User: The site on D-alanine--D-alanine ligase from Pseudomonadota combines strand backbone that needs hydrogen-bond partners with greasy side chains and a few hydroxyl groups. How does a minibinder satisfy such a mixed surface?

Target: MLPGSIGGQFVDVESGQPLAVIDVVFPLIHGAFGEDGALQGVLRMLAVPFVGADVLSSAACMDKDVTKRLLRDAGIAVAPFRVLSRGESLSFTEAADQLGLPMFVKPANQGSSVGVSKVSDEAGFAAALALGFEFDHKLLIEQGIVGREVECAVLGNFDAQVSVCGEVIANDEFYAYDTKYLNGDQARIAIPAELPADLSDQVRDVALQAYKVLGCAGLSRVDFFVTEGRDIIINEVNTLPGFTSISMYPKLWQASGLSYAELIHRLIVLALERADQARLLKTEIFP

Starting binder: SIMSIEEVNDKTSMMTANDVEQETFYDPEEELVLIVVPFSNGLGEKPILGLIRKMTEEEIEEYR

The two are predicted to dock like this:
Amino acid sequence: MLPGSIGGQFVDVESGQPLAVIDVVFPLIHGAFGEDGALQGVLRMLAVPFVGADVLSSAACMDKDVTKRLLRDAGIAVAPFRVLSRGESLSFTEAADQLGLPMFVKPANQGSSVGVSKVSDEAGFAAALALGFEFDHKLLIEQGIVGREVECAVLGNFDAQVSVCGEVIANDEFYAYDTKYLNGDQARIAIPAELPADLSDQVRDVALQAYKVLGCAGLSRVDFFVTEGRDIIINEVNTLPGFTSISMYPKLWQASGLSYAELIHRLIVLALERADQARLLKTEIFP
Amino acid sequence: SIMSIEEVNDKTSMMTANDVEQETFYDPEEELVLIVVPFSNGLGEKPILGLIRKMTEEEIEEYR
């Protein structure tokens, strides 16, 4: 891409011909590097408006360590966890004493199921660390949370709105972890989630708080564990959720009264509004 | 509308970046053009983007 054009000029790599001056970019499929803020950094250097979270928010939501630290600082519940970098050591006994069993070992900067292991014993722990370090130099070891998997869609910039809650349901409570991290094709979805109304409202309030804490814009999906004790624990914040007609995020908005077409239109408008508002900020003290 | 971003999202969500070729869709009702492309730095796997622009006056007249 060539810098210096307003509105972002794109070039066909094979032909070398200009494609057009583009008004908005809507990321569709993200590959290996589209979710960590790198794509957004390129689009920002091109001064092209785009749908979804900006550089910092995308990176912060991608790194599970950074996400959980920011949420914890704001008083938002996350699973207890340890961070382990390559070259550091942590015994199974120390981890299990702190976190209980089962534990989950996760690469910090990967998609939800990539390199994730459920750990119940020392041999499993050693194997989980070895596998996780194939995907990242930093791992999280998390306490296993027994709870219902609840998700909310968030939409907006400064005055964001939250959808009704949805639930991802597996065959049984322990299988929910296995389904999400080991085999996701056996889950079904319930929208709205069957929660007491006050608990549903509390989950939606926490989703909005997390969205703001992480500096999200446009859209995010916030994923929770909701325990039998009514603890509301964030699992992750996804700034680039699946967006097919059958994906959770658009389904949550349809159940909340916003059609798929209206959702896309609003996302385009939000991208343009953010770009306009950014242009109004002063960058110098003396004009 | 003649083109739906829903249809494009559904189509592209089932493809890998290596399978996607540039494709242009015109929506004369919204007066928009959607260009579906792999975004490339020339080195590897690449995200698939929806590049959205306004139709030109010539394009609008062509579809009248």
């Amino acid at each position: 891409m060539l810098p210096g054009s307003i509105g972002g000029q794109f070039v066909d790599v094979e032909s070398g011909q200009p494609l057009a001056v583009i008004d908005v970019v809507f990321p569709l499929i993200h590959g290996a590097f589209g979710e960590d803020g790198a794509l957004q950094g390129v689009l920002r250097m091109l001064a092209v408006p785009f749908v979804g979270a900006d550089v910092l928010s995308s990176a912060a939501c991608m790194d599970k360590d950074v996400t959980k630290r920011l949420l914890r600082d704001a008083g938002i519940a996350v699973a207890p966890f340890r961070v382990l970098s390559r070259g550091e050591s942590l015994s199974f006994t120390e981890a299990a004493d702190q976190l209980g069993l089962p534990m989950f070992v996760k690469p910090a900067n990967q998609g939800s199921s990539v390199g994730v292991s459920k750990v119940s014993d020392e041999a499993g722990f050693a194997a989980a660390l070895a596998l996780g370090f194939e995907f990242d130099h930093k791992l999280l070891i998390e306490q296993g949370i027994v709870g219902r998997e609840v998700e909310c869609a968030v939409l907006g910039n400064f005055d964001a709105q939250v959808s009704v809650c949805g639930e991802v349901i597996a065959n049984d409570e322990f299988y929910a972890y296995d389904t999400k991290y080991l085999n996701g094709d056996q889950a079904r979805i319930a929208i709205p989630a069957e929660l007491p109304a006050d608990l549903s409202d509390q989950v939606r309030d926490v989703a909005l708080q997390a969205y703001k804490v992480l500096g999200c814009a446009g859209l995010s999906r916030v994923d929770f564990f909701v325990t039998e004790g009514r603890d509301i624990i964030i699992n992750e914040v996804n700034t680039l959720p699946g967006f097919t007609s059958i994906s959770m995020y658009p389904k949550l908005w349809q159940a909340s009264g916003l059609s798929y077409a209206e959702l896309i239109h609003r996302l385009i408008v939000l991208a343009l509004e953010r770009a306009d508002q950014a242009r109004l900020l002063k960058t110098e003290i003396f004009p | 509308s003649i083109m739906s971003i829903e249809e494009v999202n559904d189509k592209t969500s089932m493809m890998t970046a290596n399978d996607v070729e540039q494709e242009t869709f015109y929506d004369p009702e919204e007066e928009l053009v959607l260009i579906v492309v792999p975004f490339s730095n020339g080195l590897g796997e690449k995200p698939i983007l929806g590049l959205i622009r306004k139709m030109t006056e010539e394009e609008i007249e062509e579809y009248r």

Advisor: This one pairs its third strand with a target strand and adds contacts from its first helix and second strand. All structures and outcomes here are computed predictions, not assay measurements.

User: What does D10N do as a first step?

Advisor: Binder Asp10, in the first helix, hydrogen-bonds to target Ser245, including its backbone. The mutation is predicted to be harmless but no help, so the start stays. The position of Asn10 is uncertain, though the tie suggests the charge is dispensable.

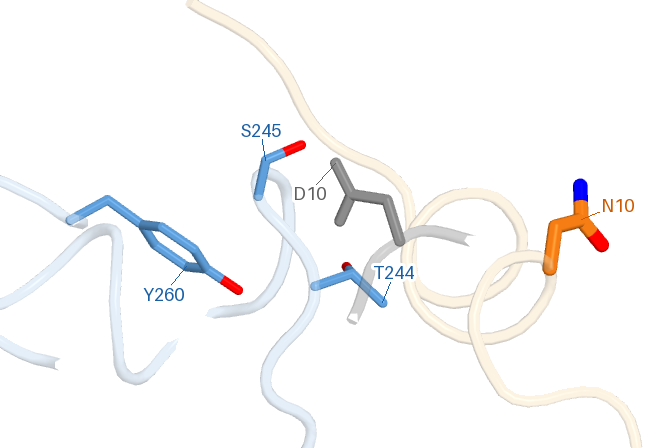
D10N laid onto the earlier pose, with the old side chain gray, the new one orange, and target Thr244, Ser245 and Tyr260 blue. These views use one predicted model apiece and draw its polar contacts as dashes; some don't hold up in repeat predictions, and the text doesn't count them.

User: And I52V?

Advisor: Binder Ile52, in the third strand, pairs with the backbone of target Asp23 and Val24 and rests against Val24 and Ile268. Valine comes out level and is not kept. Its contacts are unclear, but the missing methyl group seems to matter little.

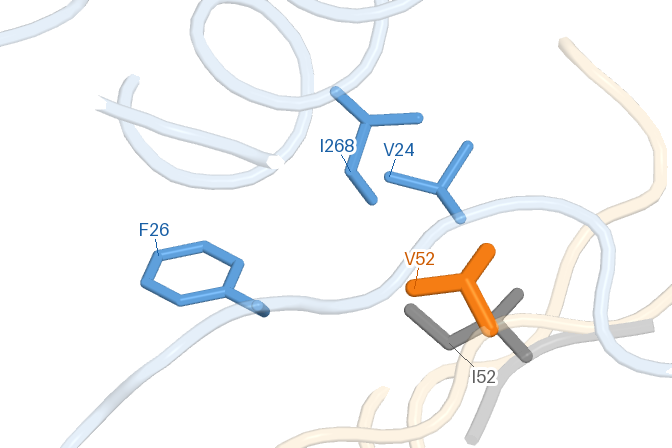
I52V beside target Val24, Phe26 and Ile268.

User: What about S13Q?

Advisor: Binder Ser13, in the first helix, sits against target Thr244. The prediction hardly moves, so serine stays. Gln13 only grazes target Ile29, and binder Pro47 loses contact with target His30, apparently at little cost.

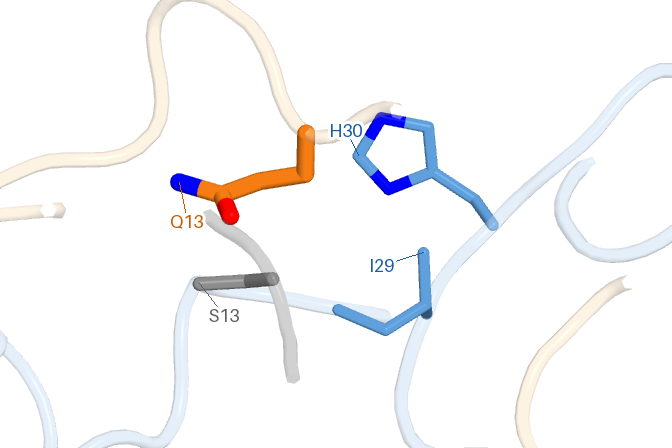
S13Q near target Ile29 and His30, with the old binder laid onto the new pose.

User: How does L51F fare?

Advisor: Binder Leu51, in the third strand, nestles among target Phe10, Ile22 and Val25. The variant is expected to be a weaker binder and is dropped. It has no reliable pose, so crowding by the ring is only a guess.

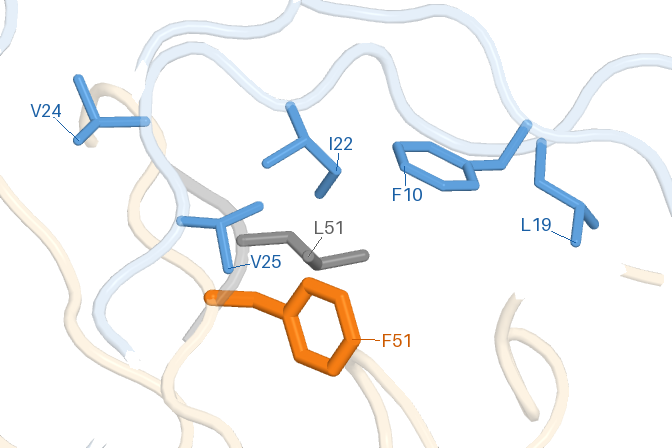
L51F among target Phe10, Ile22 and Val25.

User: What happens with I48Y?

Advisor: Binder Ile48, on the same strand, meets target Leu28 and Ile29 through both backbone hydrogen bonds and its side chain. The two designs are about equal by the score, and isoleucine remains. Tyr48 cannot be placed with confidence; perhaps backbone pairing matters more here than side-chain shape.

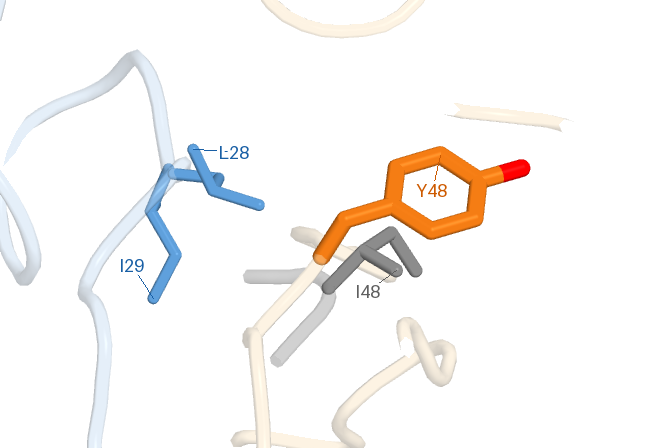
I48Y next to target Leu28 and Ile29.

User: And R53F?

Advisor: Binder Arg53, also on that strand, only brushes target Ala20, Val21, Ile22 and Asp23. Phenylalanine comes out behind in the prediction and is set aside. Its placement is uncertain, and such light contacts do not explain the loss, although the positive charge may suit nearby Asp23.

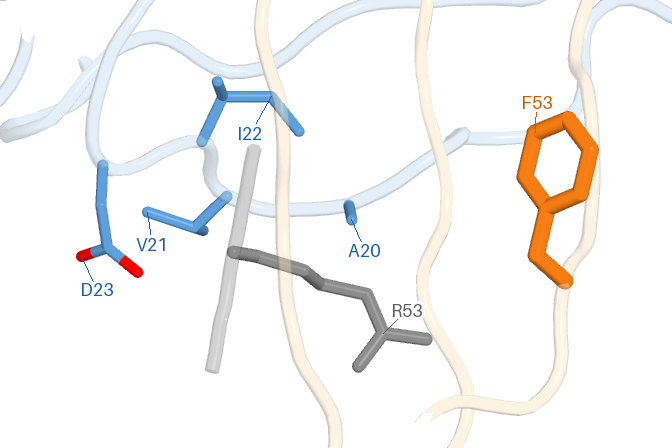
R53F laid onto the earlier pose, by target Ala20, Val21, Ile22 and Asp23.

User: What does L51V give?

Advisor: It shortens the binder leucine that touches target Phe10, Ile22 and Val25. The result is a poorer predicted binder, so Leu51 stays. No dependable pose emerges, but with larger and smaller replacements both losing, leucine's size and shape probably fit this patch.

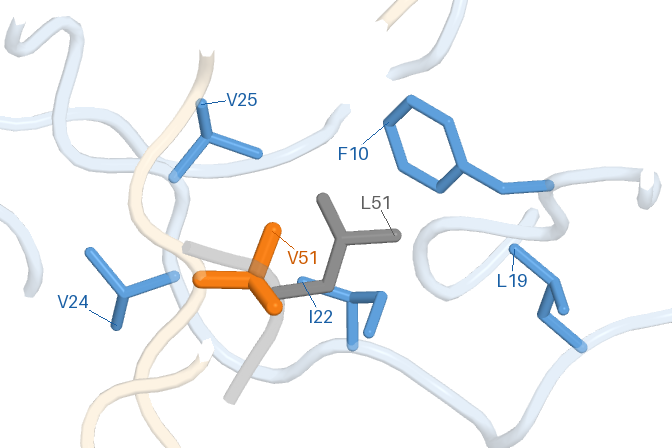
L51V among target Phe10, Ile22 and Val25.

User: What about reversing a charge with E6K?

Advisor: Binder Glu6, in the first helix, lies against target Ser245 and Tyr260. The reversal is predicted to be neutral and is not adopted. Lys6 retains only the Tyr260 contact, which suggests that either long side chain can serve, whatever its charge.

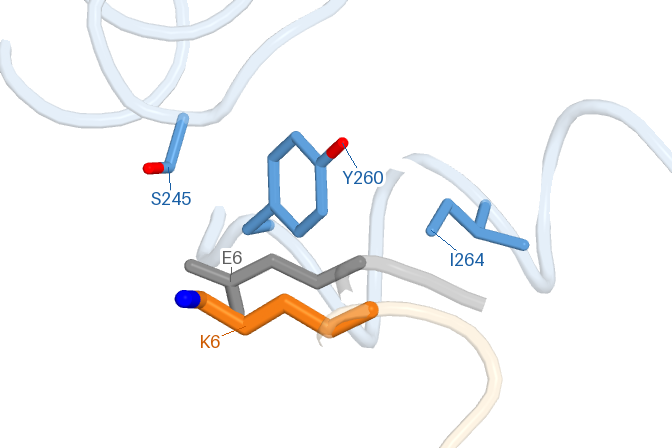
E6K near target Ser245, Tyr260 and Ile264.

User: And M14A?

Advisor: Binder Met14, in the first helix, makes no lasting contact with the target. The alanine variant is superior by the score and becomes the best design so far. Ala14 makes no lasting contact either, so the interface does not explain the gain. Alanine may help the helix hold its shape.

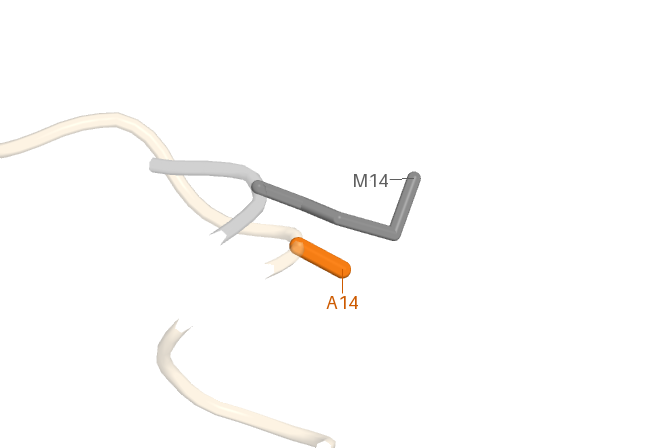
M14A, with no target residue close enough to be drawn.

User: With Ala14 in place, what does G50L do?

Advisor: Binder Gly50, in the third strand, pairs with the backbone of target Phe26. The mutation is predicted to be helpful, making M14A/G50L the best design so far. Leu50 keeps that pairing and adds side-chain contact with target Phe26 and Leu28, probably burying greasy surface that glycine leaves uncovered.

The helix contacts change too. Binder Asn9 trades hydrogen bonds to target Tyr260 and the Phe243 backbone for contact with Ile264, while binder Asp10 gains packing and a backbone hydrogen bond with target Tyr260.

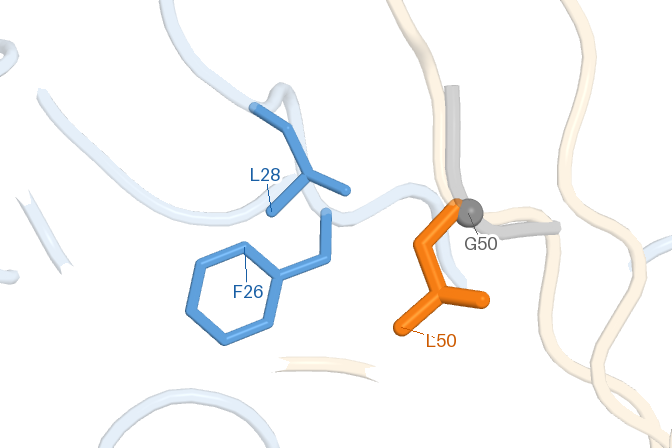
G50L beside target Phe26 and Leu28.

User: How does Q22V compare with that design?

Advisor: Binder Gln22, in a loop, skims target Asp12 and Leu19. The prediction is essentially a tie, so glutamine stays. Val22 has no persistent target contact. Elsewhere, binder Leu43 replaces Pro47 against target Phe33, and binder Arg53 leaves target Ala20. The loop position itself seems to contribute little.

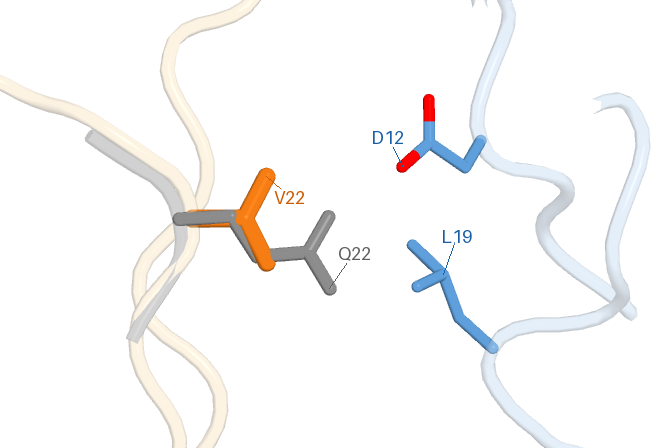
Q22V near target Asp12 and Leu19.

User: What about D10F?

Advisor: Binder Asp10 now touches and hydrogen-bonds to both target Ser245 and Tyr260. This step is predicted to be harmful and is not carried forward. Binder Phe10 makes only glancing contact with those residues, and binder Glu6 loses target Ala261. Since asparagine is tolerated in the starting design, the position probably needs a compact polar group more than a charge.

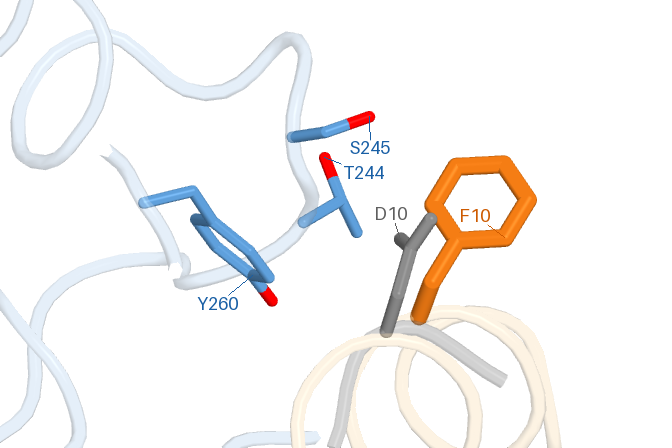
D10F by target Thr244, Ser245 and Tyr260.

User: And P47V?

Advisor: Binder Pro47, in the third strand, touches target Phe33 in the best design so far. Valine comes out far ahead in the prediction and is kept. Val47 reaches target His30 and Leu39 as well as Phe33. The wider contact probably helps, and so may the backbone: valine favors strands, whereas proline restricts their geometry and lacks an amide hydrogen.

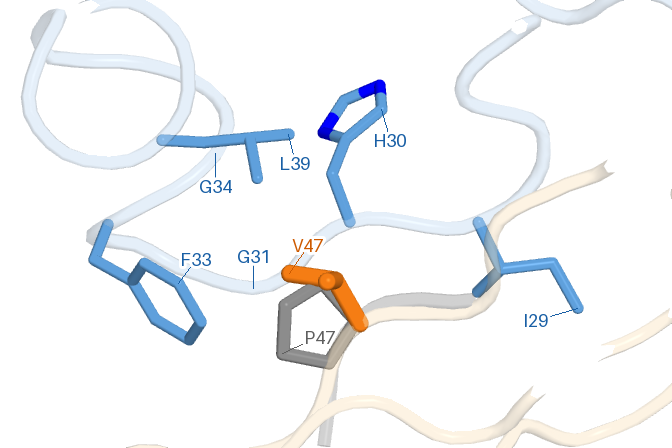
P47V with target His30, Phe33 and Leu39 among its neighbors.

User: What does F39Y do on that background?

Advisor: Binder Phe39, in the second strand, lies against target Met1, Phe33, Leu39 and Val42. Predicted binding is about unchanged, and phenylalanine stays. Tyr39 holds on to Met1 and Phe33 but loses the other contacts. Why that costs so little is unclear; the shared aromatic ring may be enough.

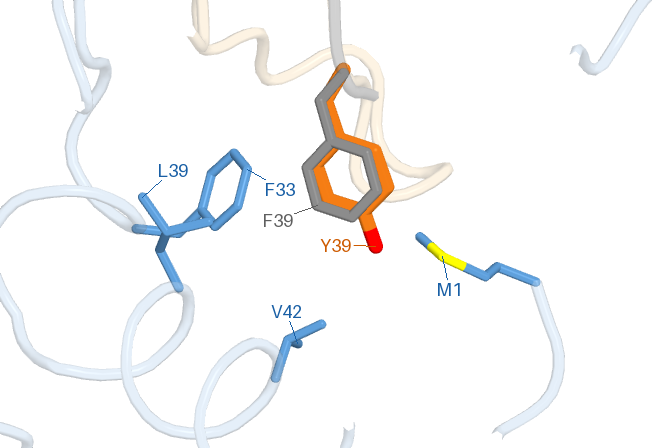
F39Y among target Met1, Phe33, Leu39 and Val42.

User: Which design is best overall?

Advisor: M14A/P47V/G50L is expected to be a much stronger binder than the start, and its interface is modelled with confidence.

Final binder: SIMSIEEVNDKTSAMTANDVEQETFYDPEEELVLIVVPFSNGLGEKVILLLIRKMTEEEIEEYR

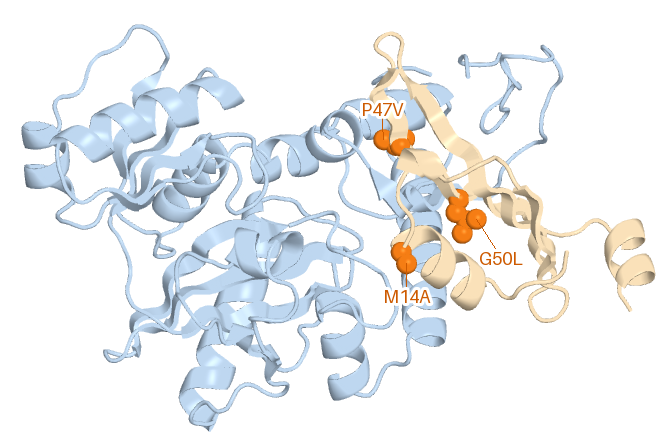
The whole final complex, with the target pale blue, the binder pale orange and the side chains changed by M14A/P47V/G50L as orange spheres.

User: So what does this target want from a binder?

Advisor: The predictions favor a hydrophobic strand whose backbone, at binder Ile48, Leu50, Ile52 and Lys54, hydrogen-bonds along the target from Asp23 to Ile29. Its side chains should cover the neighboring greasy surface: strand-friendly Val47 against target His30, Phe33 and Leu39, Leu50 over target Phe26 and Leu28, and Leu51 among target Phe10, Ile22 and Val25. Binder Leu49, never varied, and an aromatic ring at position 39 extend that cover.

In the binder's helix, they favor a small hydrogen-bonding residue at position 10, facing target Ser245, and alanine over methionine at 14. Binder positions 6, 13, 22, 48 and 52 each tolerate the one substitution tried. They argue against proline at 47, glycine at 50, phenylalanine or valine at 51, and phenylalanine in place of Asp10 or Arg53.